# Fitting a nanobody to a bacterial lysozyme inhibitor

A surface that mixes nonpolar and charged side chains poses a chemical problem. Covering its leucines and methionines is favorable, but covering its lysines and aspartates strips away water whose hydrogen bonds must be replaced. The target here, a bacterial lysozyme inhibitor, presents such a mixture across a set of strands and their adjoining loops.

Target sequence: MKKTFALAAMMAAIAPNLASAADEMIQTKYACEGGKTLDVVYVGDYAVMLQMDELVPLKRAKSASGVRYISASKNYTYELWGKGNDMNLSTHDGGKEQTVLSSCKP

Starting nanobody (VHH): EVQLVESGGGLVQPGGSLRLSCAASGFTFSNYHMSWVRQAPGKGLEWIGVIFPNGRTKYNPSLKSLVTISRDNSKNTLYLQMNSLRAEDTATYYCARVDPSATTLNEHSFDIWGQGTTVTVSS

Predicted structure:
């Protein structure tokens, strides 16, 4: 009586991410007031912008109207915010807001 | 009136150390990125580094071992500590305010400049 070892293929049950679609990356180049520009990549709840030769990560935050993204790092005080096609960039230091780019449109 | 005034320059021997100060007035200093830039005699401008409102720094890689930038937001003062100075560090040193809308750091990224303070490294 010899029982053959069946090669049990270990089926790794890779459950697909149910109810999930892959996040799209959307790159937007804004034209802002004063002939200035702002480059942003949006992916899921995150945005990444180029400022002062650095990629600055931002995370979506609660907003009563429109959208708001706040620096994901304690080293930055940027806030990217707006409604529809009209975006603005502000800084905060010690809670004091200063808008640094305004009327930014795709 | 927006002003930046550098001080602390002078003659120092090779291997010595020097701390420069920059007094800011006429704007909310704590909201701005600040920078140091130098110009050796007969040469172009050389960026030293930038300090963020929260104290984070970024340096020119070729000068990183020489310099430390700090700030005291309560005194509206920017500092440059320089160590192990050499003759080639002889220059006029400028304090500059970074335009917060600047995408890149170049000669157009600074909207306010001080008059400079001269450092001479000589035996």
């Amino acid at each position: 009586m010899k029982k053959t070892f069946a090669l049990a293929a270990m089926m790794a049950a890779i459950a697909p991410n149910l109810a999930s679609a892959a996040d799209e990356m959307i790159q937007t180049k804004y034209a802002c007031e004063g002939g200035k520009t702002l480059d942003v990549v949006y992916v899921g709840d995150y945005a990444v912008m180029l400022q002062m030769d650095e990629l600055v990560p931002l995370k979506r935050a609660k907003s009563a109207s429109g959208v708001r993204y706040i620096s994901a790092s304690k080293n930055y005080t940027y806030e990217l915010w707006g409604k529809g096609n009209d975006m603005n960039l502000s800084t905060h230091d010690g809670g004091k807001e200063q808008t640094v780019l305004s009327s930014c449109k795709p | 009136e927006v002003q930046l005034v550098e001080s602390g320059g002078g003659l120092v021997q090779p291997g010595g150390s020097l701390r420069l100060s920059c007094a800011a007035s006429g704007f909310t200093f704590s909201n701005y990125h600040m920078s140091w830039v130098r110009q050796a005699p007969g040469k172009g401008l050389e960026w030293i580094g930038v300090i963020f409102p929260n104290g984070r720094t970024k340096y020119n890689p070729s000068l990183k071992s020489l310099v430390t930038i700090s700030r005291d937001n309560s005194k509206n003062t920017l500092y440059l500590q320089m160590n192990s100075l050499r003759a080639e560090d002889t220059a006029t040193y400028y304090c500059a305010r970074v335009d917060p809308s600047a995408t890149t750091l170049n000669e157009h990224s600074f909207d306010i400049w001080g008059q400079g303070t001269t450092v001479t490294v000589s035996s």

Numbering runs sequentially along each chain and follows no antibody scheme. Each candidate carries mutations in the binding loops, CDR1 to CDR3, and is compared with the baseline, the best design so far. All structures and outcomes are computed predictions of the interface, not measurements. The starting nanobody, our first baseline, cannot be placed on the target with confidence.

## Candidate 1: H33F/T104R/L105I

H33F/T104R/L105I ranks about level with the baseline and is not kept. It makes a CDR1 ring nonpolar, adds a positive charge to CDR3 and swaps the neighboring leucine for its isomer. Neither design has a dependable pose, so there are no contacts to compare.

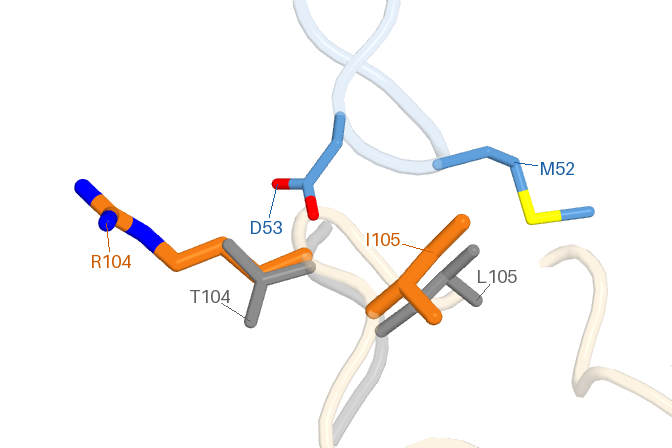
Binder mutations L105I and T104R are shown with target M52 and D53, with old side chains in gray, new ones in orange and target residues in blue. Each close-up shows one of several predicted models, with close polar atoms joined by dashes; the text follows the consensus of the predictions, so the two can differ.

## Candidate 2: H33W/V98W/T103S

With H33W/V98W/T103S, the design ranks lower. CDR1 and CDR3 each gain a bulky tryptophan, while binder position 103 loses a methyl group. The placement remains uncertain, so contacts cannot explain the drop.

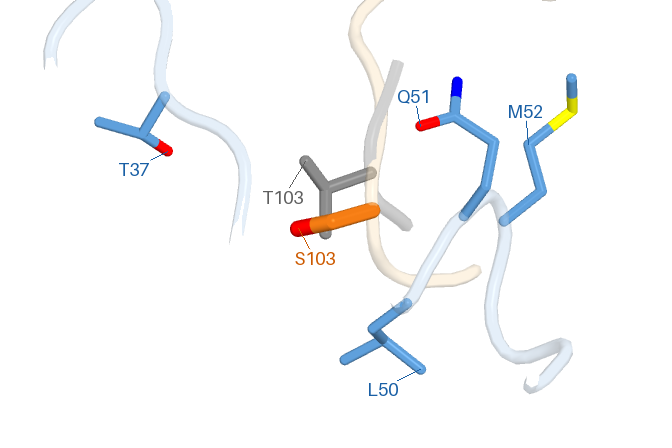
Binder mutation T103S is shown with target T37, L50, Q51 and M52.

## Candidate 3: K58R/P100M/T104H

K58R/P100M/T104H leaves the ranking essentially unchanged, and the baseline stands. CDR2 keeps its positive charge, while CDR3 trades a rigid proline for flexible methionine and a threonine for histidine. No clear binding mode emerges.

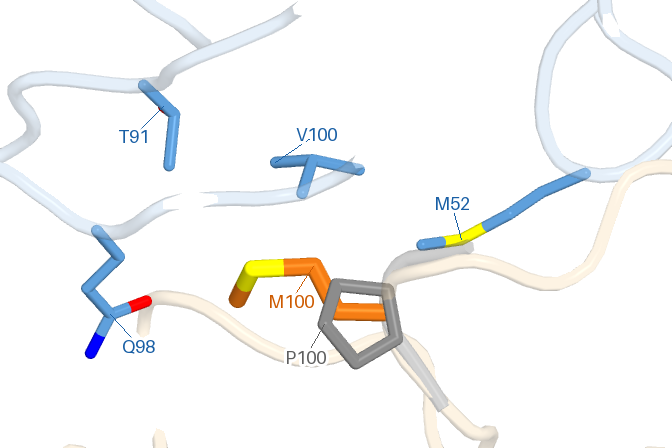
Binder mutation P100M appears with target M52, T91, Q98 and V100.

## Candidate 4: S30I/F52I/L105M

S30I/F52I/L105M ranks lower than the baseline. Isoleucine replaces a small polar residue in CDR1 and an aromatic one in CDR2, and CDR3 receives an unbranched methionine. Spreading these nonpolar residues across the loops does not settle the pose.

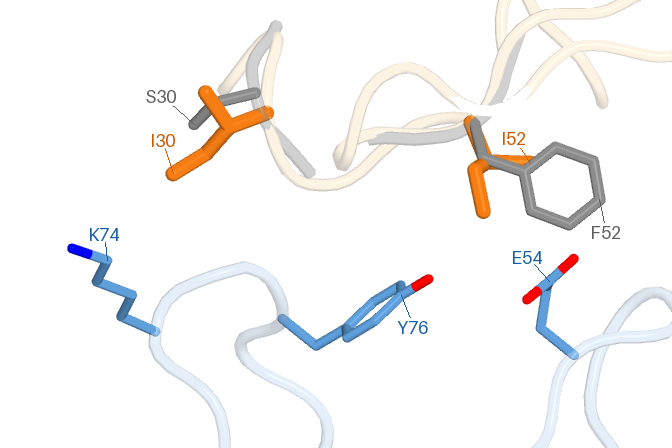
Binder mutations F52I and S30I are drawn with target E54, K74 and Y76, with the old binder overlaid on the new pose.

## Candidate 5: T28V/S101D/L105F

The ranking falls with T28V/S101D/L105F. CDR1 loses a hydroxyl, and CDR3 gains a negative charge and an aromatic ring. Without a reliable complex, the cause remains open.

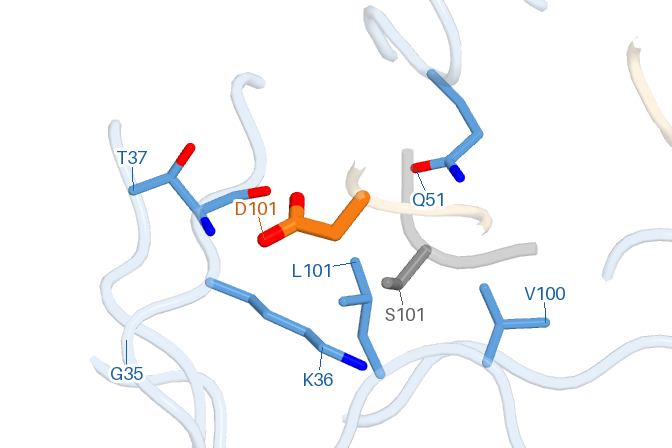
Binder mutation S101D is shown with target residues including K36, T37, Q51 and L101.

## Candidate 6: T103S/T104R/H108D

T103S/T104R/H108D roughly ties with the baseline and is set aside. All the mutations lie in CDR3, which gains both a positive and a negative side chain. Neither charge can be assigned a partner, because the binder's position is still unresolved.

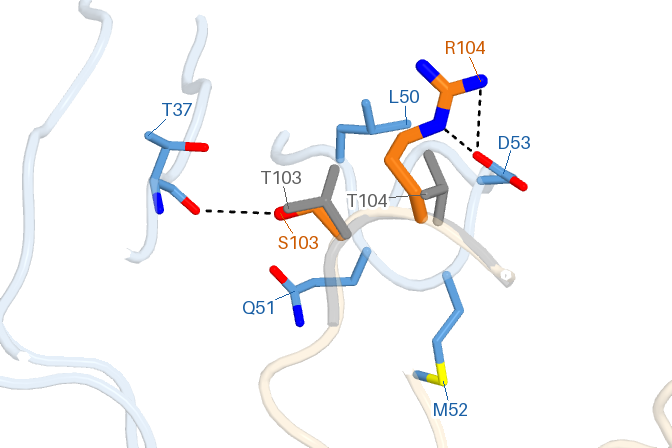
Binder mutations T103S and T104R appear with target T37 and L50 through D53.

## Candidate 7: F52L/P100V/S101D

F52L/P100V/S101D comes out lower in the ranking. Binder position 52 stays nonpolar but loses its ring, while CDR3 exchanges proline for valine and acquires a carboxylate next to it. The model is too uncertain to say which change matters.

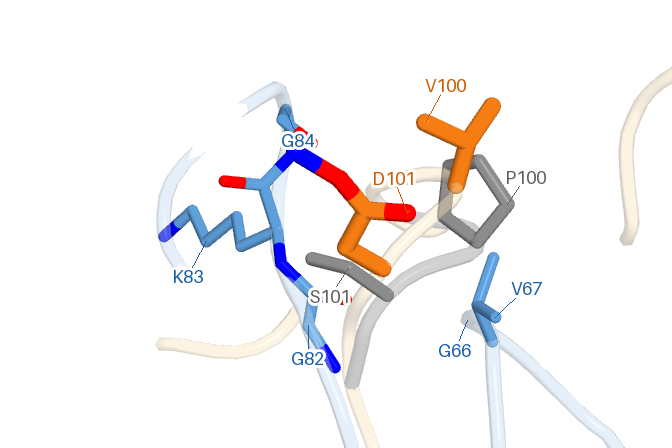
Binder mutations S101D and P100V are drawn with target G66, V67 and G82 through G84, with the old binder superimposed on the new pose.

## Candidate 8: T28Q/P53H/S101E

The combination T28Q/P53H/S101E ranks lower. Each loop receives a larger polar residue, and CDR2 gives up a proline that restricts its backbone. Such residues can form hydrogen bonds, but no trustworthy pose shows them doing so.

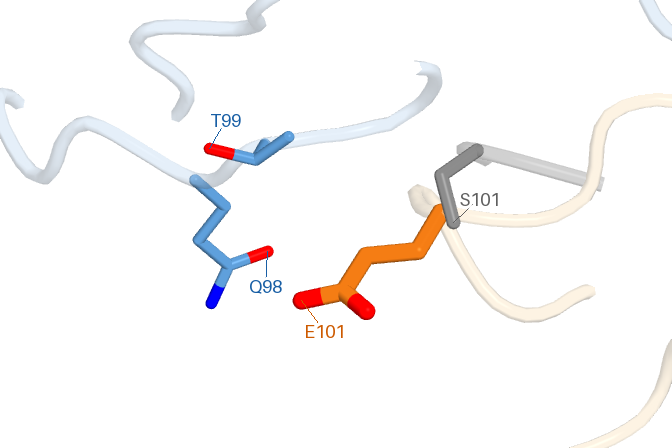
Binder mutation S101E is shown with target Q98 and T99, with the old binder overlaid on the new pose.

## Candidate 9: P100Y/S101L/T103I

P100Y/S101L/T103I places below the baseline. The middle of CDR3 becomes bulkier and more hydrophobic. Added nonpolar surface generally helps only where it fits, and no convincing fit is predicted here.

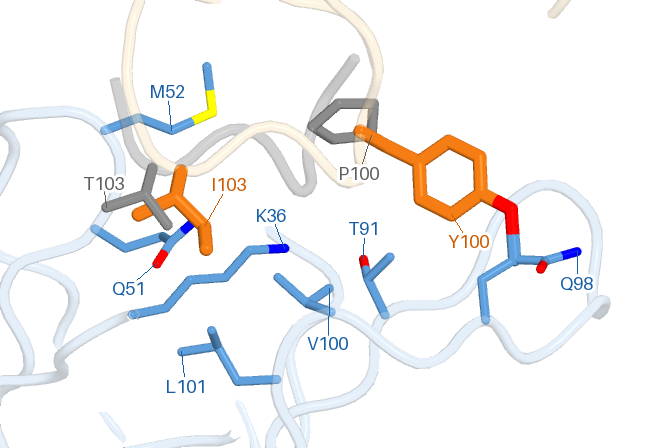
Binder mutations P100Y and T103I appear with target residues including K36, M52, Q98 and V100, with the old binder placed on the new pose.

## Candidate 10: N31G/F52Y/T104P

N31G/F52Y/T104P ranks lower, so the starting design remains the baseline. Glycine allows CDR1 more freedom, proline constrains CDR3, and the ring at binder position 52 gains a hydroxyl. Again there are no reliable contacts to interpret.

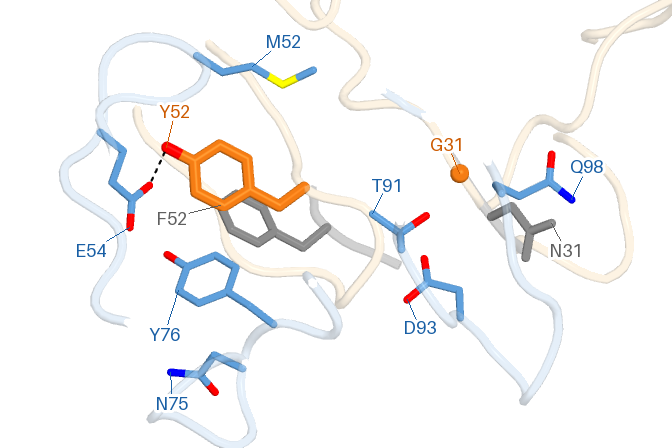
Binder mutations F52Y and N31G are shown with target residues including M52, N75, Y76 and Q98.

## Candidate 11: H33F/F52Q/P100L

H33F/F52Q/P100L ranks far higher and becomes the baseline. The previously unplaced binder now has a well-defined pose, with a mutated residue from each loop at the interface. In CDR1, F33 rests against target M52, N75 and Y76. In CDR2, Q52 lies against target N75 and hydrogen-bonds to it. In CDR3, L100 packs against target Y76, Q98 and V100.

A plausible reading is that phenylalanine and leucine cover the nonpolar surface around the target's tyrosine, while glutamine offers its asparagine a hydrogen bond that the old phenylalanine side chain cannot. No single mutation can take the credit, however. H33F brings no gain in the company it has in candidate 1, and the candidates with methionine, valine or tyrosine at binder position 100 do not improve either.

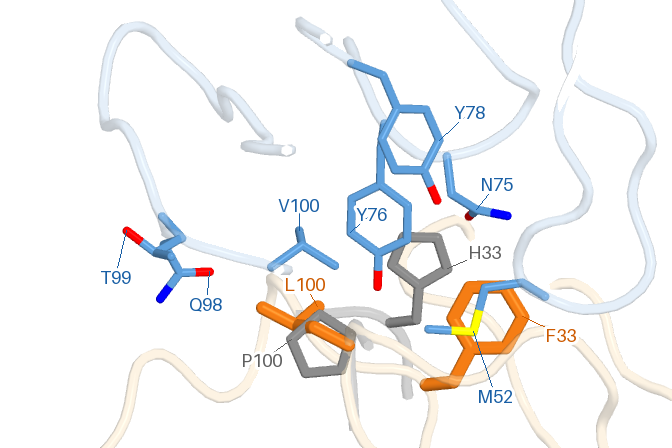
Binder mutations P100L and H33F are drawn with target residues including M52, N75, Y76, Q98 and V100.

## Candidate 12: N31R/F33M/T103E

With N31R/F33M/T103E, the design ranks far lower. Binder N31 makes a backbone hydrogen bond to target Y76, whereas arginine there only grazes target H92, D93 and Q98. Binder M33 still meets target M52 but loses the ring's contacts with N75 and Y76.

Binder E103 keeps threonine's packing against target L50 and its main-chain bonds to M52 and D53. It also reaches target L38 and hydrogen-bonds to T37 and the backbone of D39, but this brings its negative charge close to that of D39. Elsewhere, binder T28 loses its hydrogen bond to target K96, and binder A102 stops packing against target M52. Repulsion and lost contacts probably outweigh the new bonds.

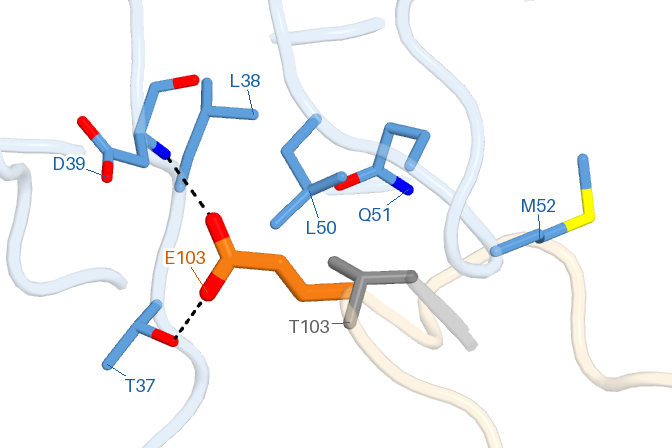
Binder mutation T103E is shown with target T37 through D39 and L50 through M52.

## Candidate 13: N31S/Y32H/A102M

N31S/Y32H/A102M drops far below the baseline, and the pose becomes uncertain. In the baseline, binder N31 bonds to target Y76, while binder Y32 only brushes target Y76 and Q98. Binder A102 lies against target M52, their backbones joined by hydrogen bonding. A long methionine may be hard to fit where the chains run so close, though the CDR1 mutations could equally be responsible.

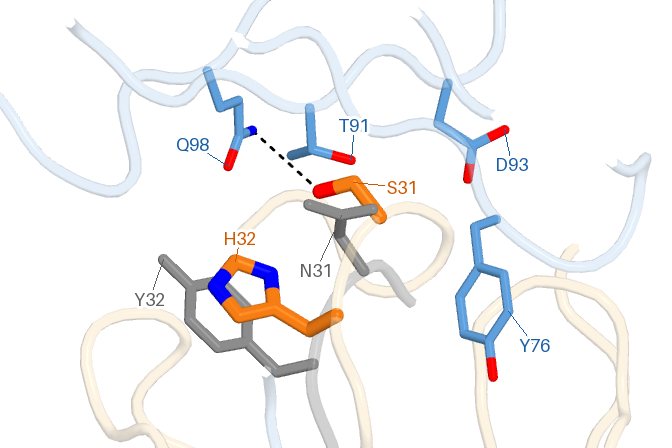
Binder mutations N31S and Y32H appear with target Y76, T91, D93 and Q98.

## Candidate 14: T28Y/S101N/T103D

T28Y/S101N/T103D ranks much lower and has no dependable placement. Each mutation alters a baseline contact. Binder T28 hydrogen-bonds to target K96, binder S101 bonds to target K36 and touches L101, and binder T103 rests on target L50 while pairing with the backbone of M52 and D53. Aspartate may suit that leucine poorly, and the larger residues at 28 and 101 may disturb the bonds to the lysines. These effects cannot be separated.

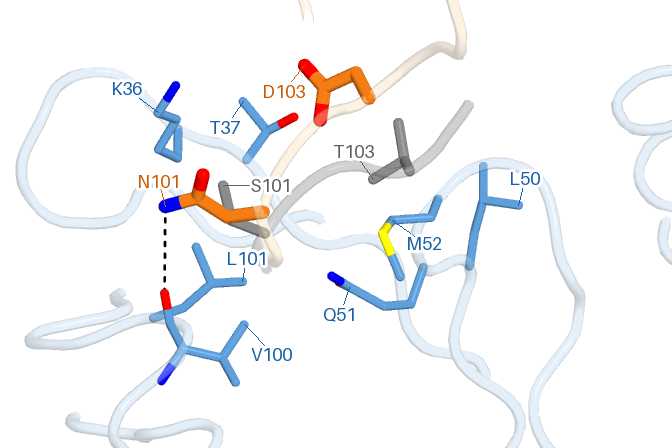
Binder mutations S101N and T103D are drawn with target residues including K36, L50, M52 and L101.

## Candidate 15: T103A/T104I/L105I

T103A/T104I/L105I ranks higher and is carried forward. Binder A103 retains both the packing against target L50 and the main-chain bonds to M52 and D53, so these do not require threonine's hydroxyl. Binder T104 makes only glancing contact with target L50 and D53, whereas I104 packs against L50. Binder I105, like the leucine it replaces, lies against target M52 and D53 and makes a backbone hydrogen bond to D53.

The gain comes despite losses: binder S101 gives up its hydrogen bond and packing with target K36, and binder A102 no longer packs against target M52. Better nonpolar coverage of target L50 is a reasonable explanation, although no candidate tests T104I alone.

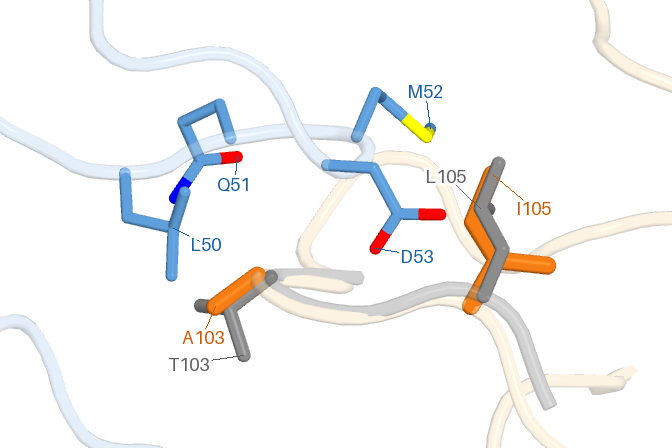
Binder mutations T103A and L105I are shown with target L50, Q51, M52 and D53.

## Candidate 16: F33I/D99N/A103V

F33I/D99N/A103V ranks far lower, and confidence in the pose is lost. F33I removes the ring that covers target M52, N75 and Y76. D99N neutralizes the CDR3 partner in a salt bridge with target K36. A103V adds bulk where the backbones pair beside target L50, although the similarly sized threonine fits there in candidate 11. The missing ring and charge are therefore plausible causes, but neither is isolated.

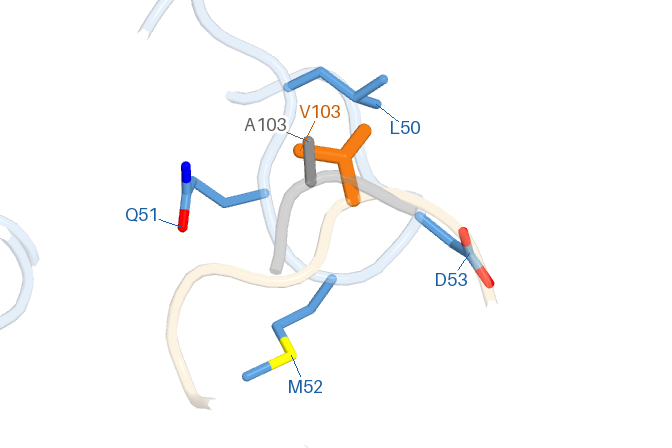
Binder mutation A103V appears with target L50 through D53, with the variant overlaid on the earlier design's pose.

## The resulting design

Candidate 15 is the best overall and ranks far higher than the start. It carries H33F/F52Q/P100L/T103A/T104I/L105I, and its interface is predicted with confidence.

Final sequence: EVQLVESGGGLVQPGGSLRLSCAASGFTFSNYFMSWVRQAPGKGLEWIGVIQPNGRTKYNPSLKSLVTISRDNSKNTLYLQMNSLRAEDTATYYCARVDLSAAIINEHSFDIWGQGTTVTVSS

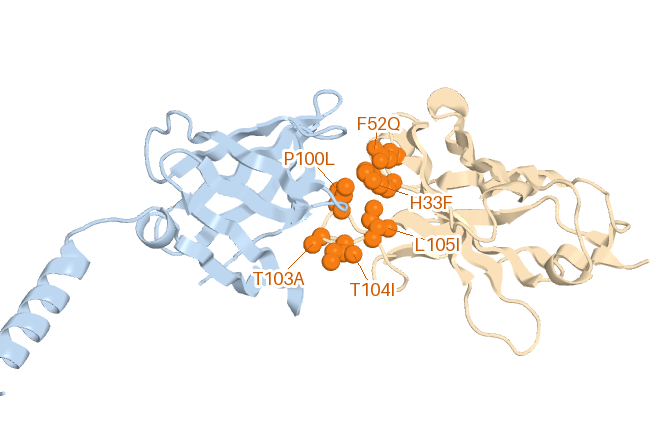
The whole final complex shows the target in pale blue and the binder in pale orange, with side chains that differ from the start as orange spheres.

## What this target wants from a binder

The predictions favor a CDR3 that pairs its backbone with target M52 and D53. Alanines at binder positions 102 and 103 make this pairing, and isoleucines at 104 and 105 cover target L50 and M52. Earlier in the loop, binder V98 touches target M52, binder S101 meets target L101, and an acidic residue at binder position 99 complements target K36.

Around target N75 and Y76, the favored arrangement combines nonpolar packing with amide hydrogen bonds. A phenyl ring at binder position 33 and a leucine at 100 lie against the tyrosine. Binder Q52 and N54 bond to target N75, with binder P53 packed alongside, and binder N31 bonds to target Y76 and Q98.

The predictions argue against an acidic residue at binder position 103, near target L50 and D39, and against losing the ring at binder position 33. They also suggest caution about neutralizing binder D99, replacing N31, or enlarging T28, S101 or A102. Because the mutations come in groups, these preferences are inferences from combinations, and the best-supported choice is the final set taken together.